Substitutions in a minibinder against an integron gene cassette protein

The target is an integron gene cassette protein from Gammaproteobacteria.

Target sequence: MTQDHLLPSDDELYRRVYEIAHYLWDPIGISEHPEAHDEYSGYLVALFGRAKTGDVGAIVEYMKWAETEHMGLSFNRENAERAAKALVAWKHFIDEHA

Starting binder sequence: SEEAVERVVELVMREVKERYPEVFEEMSESEVRARARHLARFFLKVARRRSGSSDDARLIEEAVEATIKHLRKIYREKRRRRLQ

Here is the predicted structure of the unmutated complex.
């Protein structure tokens, strides 16, 4: 029986999810303020799970829901797609170099 | 507190409608209010940390000013992208 441990690759991917959510996605527009570092913490688990699937579309649909239904903002598709592609690019890079 | 956040939002919406109505050319009233609420929570948190334990009225005034400044920055960026 092997016990699963948190992989270094999962830890790195989670860090990249944080960075992308805060600095690239940033739908509220508050990342320029250092004290805003935790404003998107509630979205990170869902983004991480979707990034692991490598499905850009699934990430974009989650971002659409988060921006519109949860935050009450209009959907910025271009920015969401840019952020989602960056997440998947990191997932692939991390997998390749694991 | 949520009471302070909602007070900031009400004051922001009143002043934006009166002095900066052009903001609504790029964002609906409901979107501006939603953004104001997010910004109010953030700026009240920052103001309280910087001043320690200060008068709620002063903290609210500071958060209102910061929120309006930020909404106008968002407006200008949206306008710039639309006219690009």
């Amino acid at each position: 029986m092997t016990q699963d441990h948190l992989l270094p690759s999962d830890d790195e991917l989670y860090r990249r999810v944080y960075e992308i959510a805060h600095y690239l996605w940033d739908p509220i527009g508050i990342s320029e303020h250092p004290e805003a570092h935790d404003e998107y913490s509630g979205y990170l688990v869902a983004l991480f799970g979707r990034a692991k699937t490598g499905d850009v579309g699934a990430i974009v649909e989650y971002m659409k829901w988060a921006e519109t239904e949860h935050m009450g903002l209009s959907f910025n598709r271009e920015n969401a797609e840019r952020a989602a592609k960056a997440l998947v690019a990191w997932k692939h890079f991390i997998d390749e170099h694991a | 507190s949520e009471e302070a956040v909602e007070r900031v939002v009400e004051l922001v919406m009143r002043e934006v409608k009166e002095r900066y109505p052009e903001v609504f050319e790029e964002m609906s009233e409901s979107e501006v209010r939603a953004r104001a609420r997010h910004l109010a929570r953030f700026f009240l948190k920052v103001a309280r940390r910087r001043s320690g334990s200060s008068d709620d009225a002063r903290l609210i005034e500071e958060a209102v000013e910061a929120t309006i400044k930020h909404l106008r920055k968002i407006y200008r960026e949206k306008r710039r992208r639309r006219l690009q």

All structures and binding effects here are model predictions, and experiments might show otherwise.

The interaction made by the E31D, F42L, I74M variant is predicted to gain strength over the starting design. On helix 3, D31 gives up packing against target L73 but adds a hydrogen bond to the backbone of target S74, while L42 covers target H33, E35 and A36 as the phenylalanine did. Position 74, on helix 4, still only grazes target I28. The contributions cannot be separated, and all three substitutions pass into the parent, the best design so far.

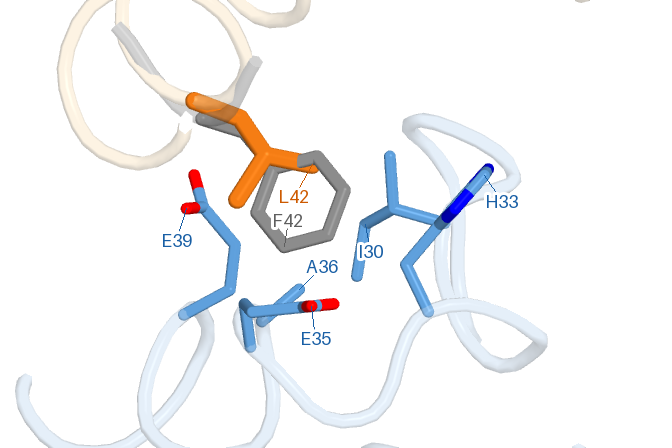
F42L near target I30, H33, E35, A36 and E39, with the old side chain gray, the new one orange and target residues blue. Dashes in these pictures mark polar contacts in a single prediction; only those that persist from model to model count as bonds in the text.

The D31E, H38L, H70I variant is judged far worse than the parent in predicted binding. All three positions lose hydrogen bonds: 31 to target S74, 38 to the backbone of target M71, and 70 to target G29 and H33. The new leucine and isoleucine still touch the target, which suggests that nonpolar contact does not replace these bonds.

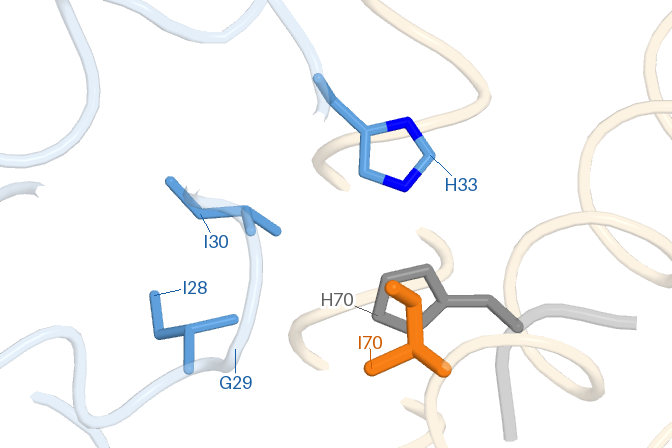
H70I beside target I28, G29, I30 and H33.

The L42A, H70D, K73L variant is expected to bind the target much worse. Alanine hardly reaches the surface that L42 covered, and D70 keeps the bond to target H33 but loses the one to the target's G29 backbone. L73 of the binder cannot maintain the lysine's salt bridge with target E32. Any of these losses could contribute.

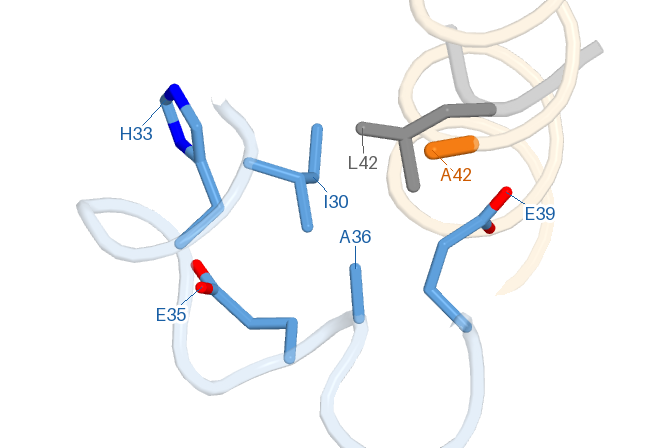
L42A facing target I30, H33, E35, A36 and E39.

After L42A and V46N, the predicted affinity is far lower. N46 rests against target E35 as the valine did, whereas A42 again gives up the leucine's packing, making the shortened side chain the likelier cause. A new salt bridge from binder K45 to target D38 does not appear to compensate.

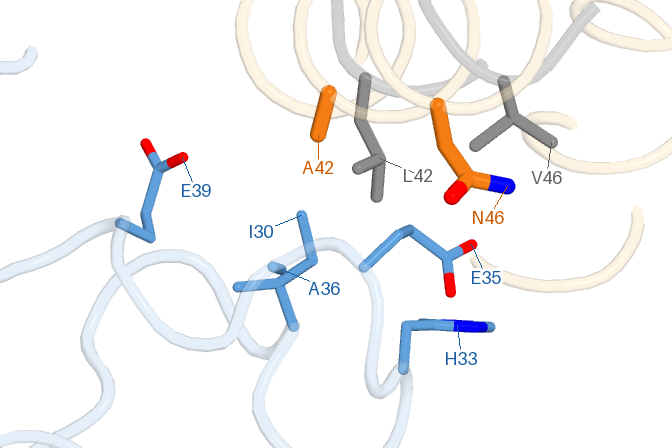
L42A and V46N with target I30, H33, E35, A36 and E39.

With S28P, V46M and M74V, the modelled interaction gains strength over the parent. P28, in a loop, now brushes target S74, M46 keeps the contact with target E35, and V74 stays at the edge of target I28. Binder D31 and A34 also settle against target L73 and G72, respectively, although D31 loses a hydrogen bond. The added packing may explain the gain, and this variant becomes the parent.

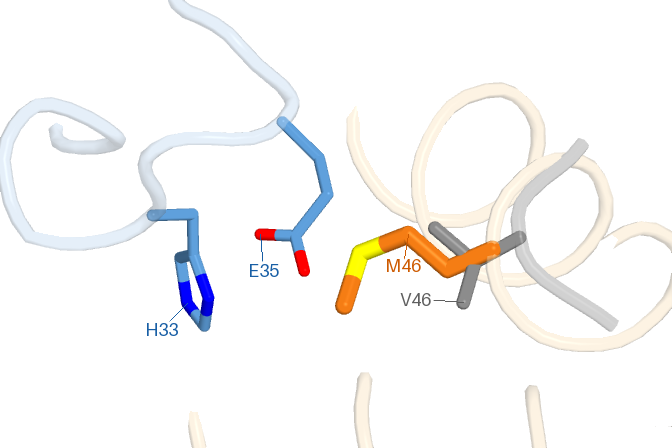
V46M beside target H33 and E35.

Set against this parent, the A34I, L42A, M46H variant has far worse computed binding. I34 extends its contact from target G72 to target L73, and H46 stays on target E35. A42, however, largely vacates the patch formed by target I30, H33, E35 and A36, and binder H70 loses its bond to target G29. The recurring loss with L42A suggests that this patch needs filling.

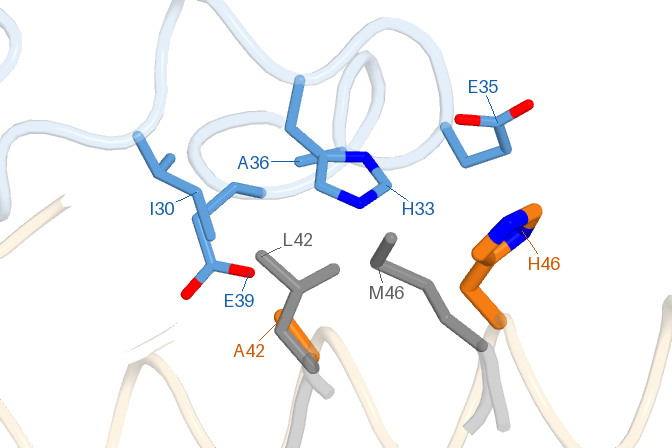
L42A and M46H near target I30, H33, E35, A36 and E39.

The A34S, R35Y, H38Y variant is predicted to bind much more weakly. It cannot be placed reliably on the target, so its contacts are unknown. In the parent, R35 bonds to the backbone of target P27 and I28, and H38 to that of target M71, an arrangement that tyrosines may be unable to reproduce.

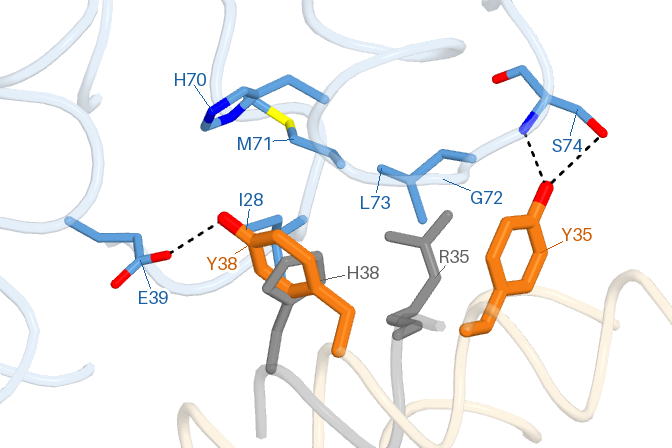
H38Y and R35Y with target I28, E39, H70, M71, G72, L73 and S74.

After P28Q, D31S and H70N, the expected affinity is about the same, and the parent is retained. Q28 forms a hydrogen bond with target S74, and S31 keeps the bond to that residue's backbone while leaving target L73. N70 reproduces the histidine's bonds to target G29 and H33. Preserving these polar links may be why the substitutions are tolerated.

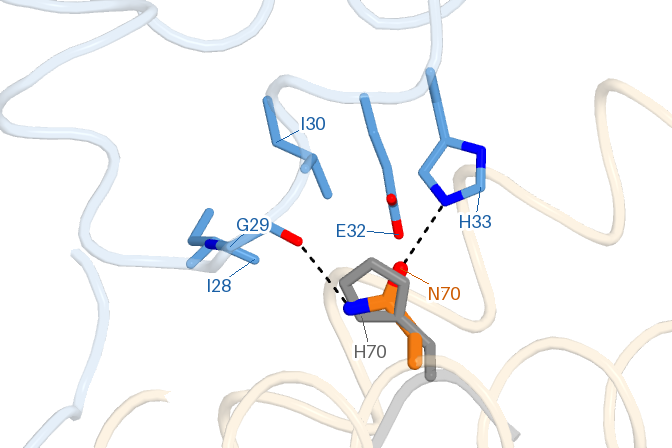
H70N beside target I28, G29, I30, E32 and H33.

The interaction made by the L42Y, V74A variant loses considerable predicted strength. Y42 still lies against target H33, E35 and A36 but misses target I30, and A74 loses the light contact with target I28. A flat, polar-tipped ring may fit less well than branched leucine, although neither substitution is tested alone.

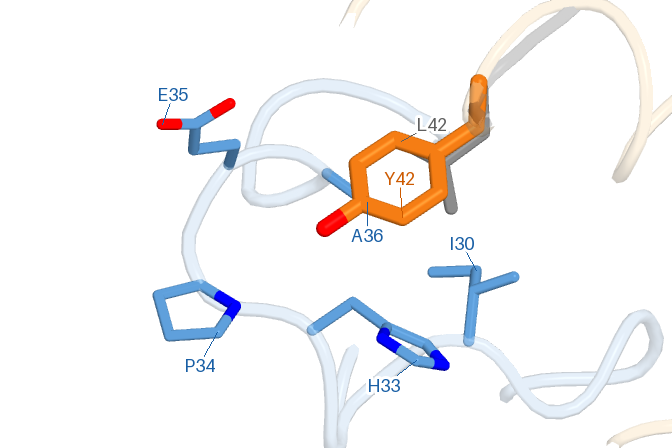
L42Y near target I30, H33, P34, E35 and A36.

The D31K, F43E variant is judged a far worse binder in the predictions, and no dependable complex emerges. K31 replaces a short acid beside target L73 and S74 with a long, positive chain. E43 removes the ring that lay against target H33 and might be repelled by target E32 and E35.

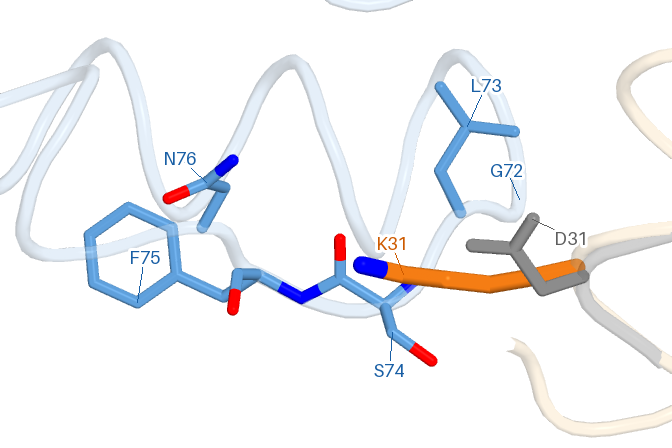
D31K, laid onto the parent's pose, with target G72, L73, S74, F75 and N76.

The F43L, R81K variant is expected to bind far less well. K81 leaves a positive charge near target R82, just as the arginine did. L43 loses contact with target H33, and so does the hydrogen bond from binder H70, which now bonds to the backbone of target I28. This suggests that an aromatic ring at 43 helps to hold the target histidine.

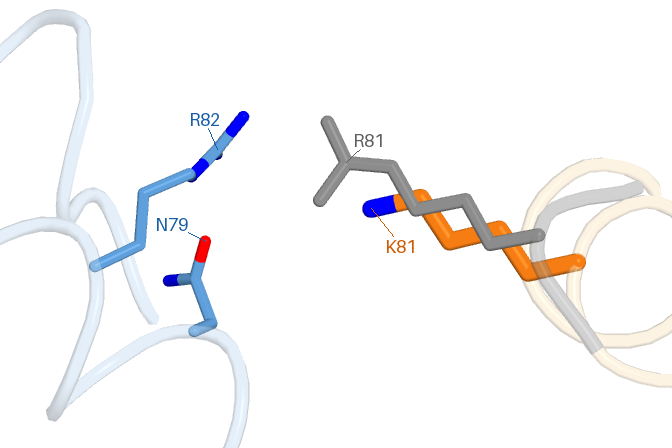
R81K near target N79 and R82.

After R35N, M46L and H70R, the computed affinity is much lower, and the binding geometry is uncertain. Asparagine is probably too short to reach the target backbone as R35 did, and arginine at 70 may crowd target G29 and H33. The effect of M46L, at the contact with target E35, remains unresolved.

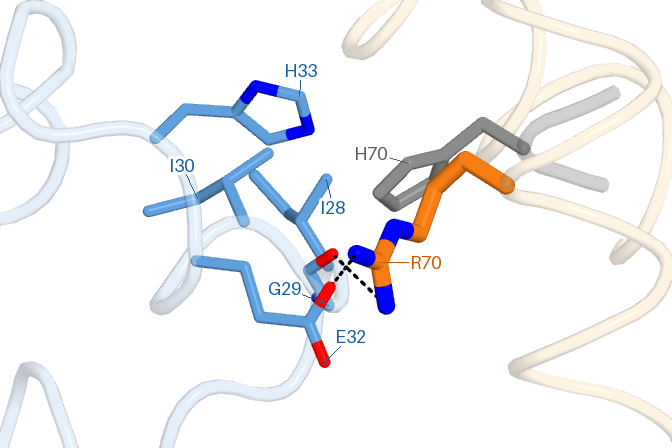
H70R with target I28, G29, I30, E32 and H33.

With A34I, L42F and M46F, the modelled interaction weakens greatly against the parent, leaving no trustworthy contacts to examine. Phenylalanine at 42 is accommodated in the starting design, so the difficulty may be the combined bulk of three larger side chains along helix 3.

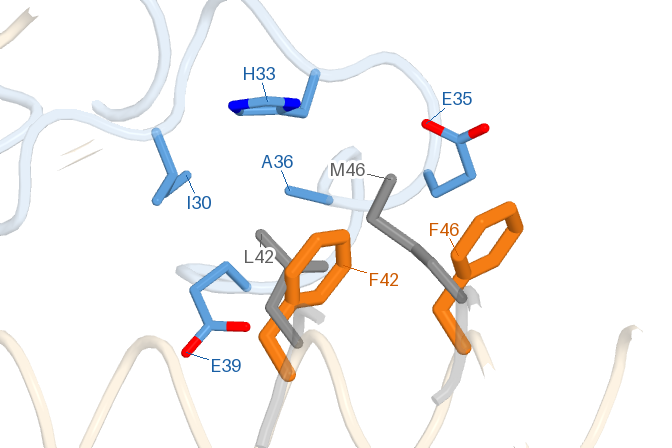
L42F and M46F with target I30, H33, E35, A36 and E39.

Compared with the parent, the R35E, F43E, R49A variant has far poorer predicted binding and no reliable placement. Glutamate cannot donate the hydrogen bonds made by R35, the ring facing target H33 is gone, and A49 removes a positive charge near target E35. The shift toward negative charge plausibly suits this acidic surface poorly.

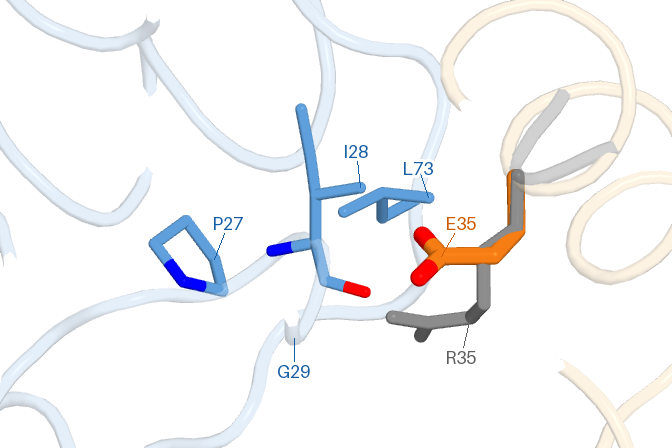
R35E, laid onto the parent's pose, with target P27, I28, G29 and L73.

The H38F, F43Y variant is predicted to bind the target worse. F38 still touches target I28 but loses both the packing and the backbone hydrogen bond at target M71. Y43 keeps its ring against target H33 and adds a hydrogen bond to it, so the contacts point to H38F as the cost.

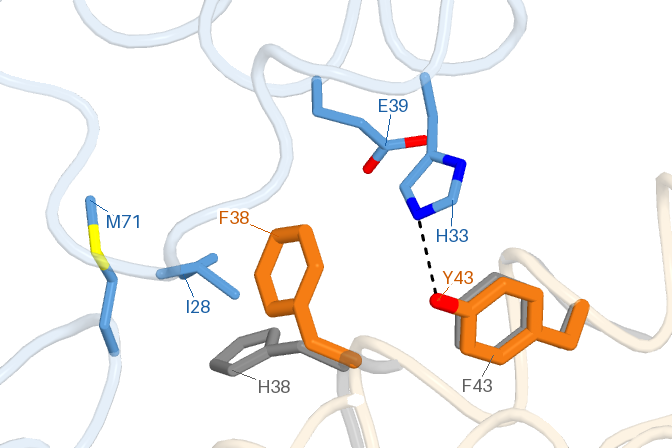
H38F and F43Y near target I28, H33, E39 and M71.

After F43Y and H70S, the predicted affinity is higher, and this variant becomes the parent. Y43 again both packs against and bonds to target H33, while the small S70 gives up the histidine's bonds and only skims target G29. Binder P28 and D31 gain packing against target S74, as does binder L39 against target I28. The tyrosine hydroxyl may take over the bond to target H33, making hydrogen bonds from position 70 dispensable.

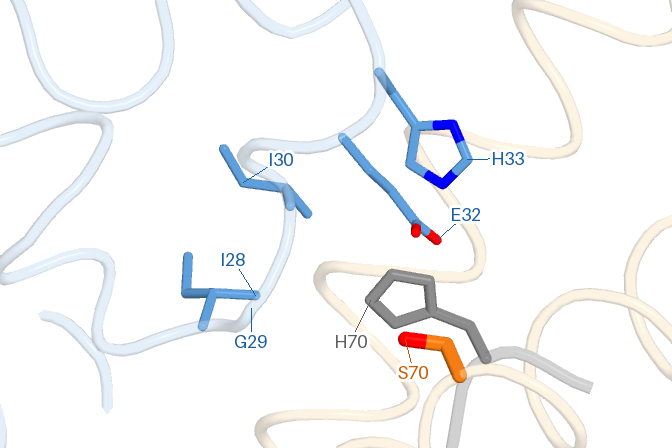
H70S beside target I28, G29, I30, E32 and H33.

The interaction made by the D31E, K45A variant is computed to lose strength against the new parent. E31 keeps the aspartate's contacts and adds a hydrogen bond to target S74, but binder P28 no longer packs there. A45 loses the lysine's slight contact with target E35. The contacts do not clearly explain the decline, though removing a positive charge near target acids may matter.

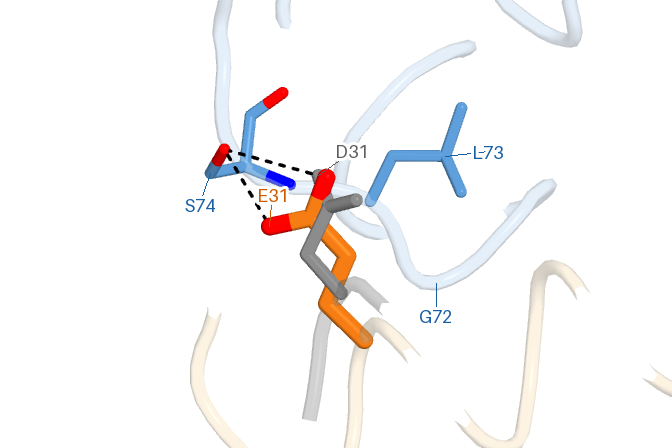
D31E near target G72, L73 and S74.

The D31K, R81D variant is judged far worse in expected binding, and its position on the target is uncertain. In principle, D81 could turn repulsion from target R82 into attraction. Both variants carrying D31K fare badly, however, which suggests without proving that lysine is unsuitable beside target L73 and S74.

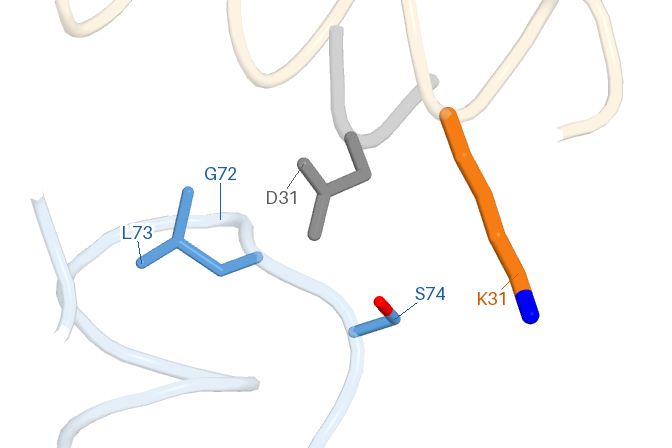
D31K with target G72, L73 and S74.

The best design overall is the parent established by F43Y and H70S. It carries S28P, E31D, F42L, F43Y, V46M, H70S and I74V relative to the starting design, and is predicted to bind far better, with a confidently modelled interface.

Final binder sequence: SEEAVERVVELVMREVKERYPEVFEEMPESDVRARARHLARLYLKMARRRSGSSDDARLIEEAVEATIKSLRKVYREKRRRRLQ

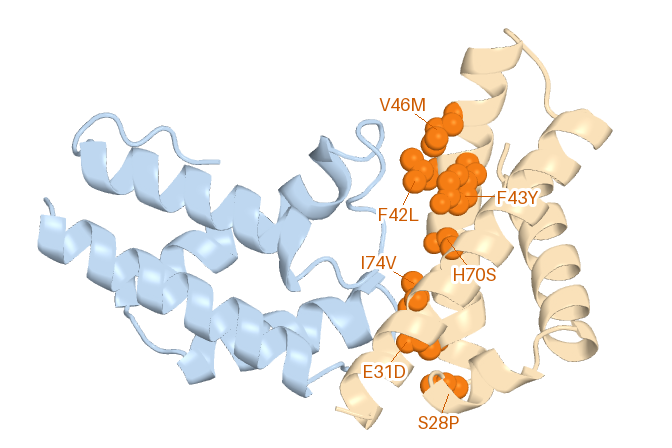
The final complex, with the target pale blue, the binder pale orange and side chains that differ from the start as orange spheres.

The predictions favor an interface carried by helix 3, although every preference is inferred from substitutions made in combination. R35 and H38 supply hydrogen bonds to the target backbone at P27, I28 and M71, together with packing. Leucine at 42 fills the patch of target I30, H33, E35 and A36, and an aromatic residue at 43, tyrosine in the best design, holds target H33. A short polar residue at 31, aspartate or serine, bonds to the backbone of target S74. Around these, binder A34 meets target G72, M46 lies on target E35, and K73 pairs with target E32 from helix 4. Position 70 accepts histidine or asparagine, or serine alongside Y43.

The predictions disfavor variants that replace R35 or H38, shrink 42 to alanine, remove the ring at 43 or place lysine at 31. They also caution against aromatic bulk at 42 and against stripping positive charge from the face that meets the target's acidic residues.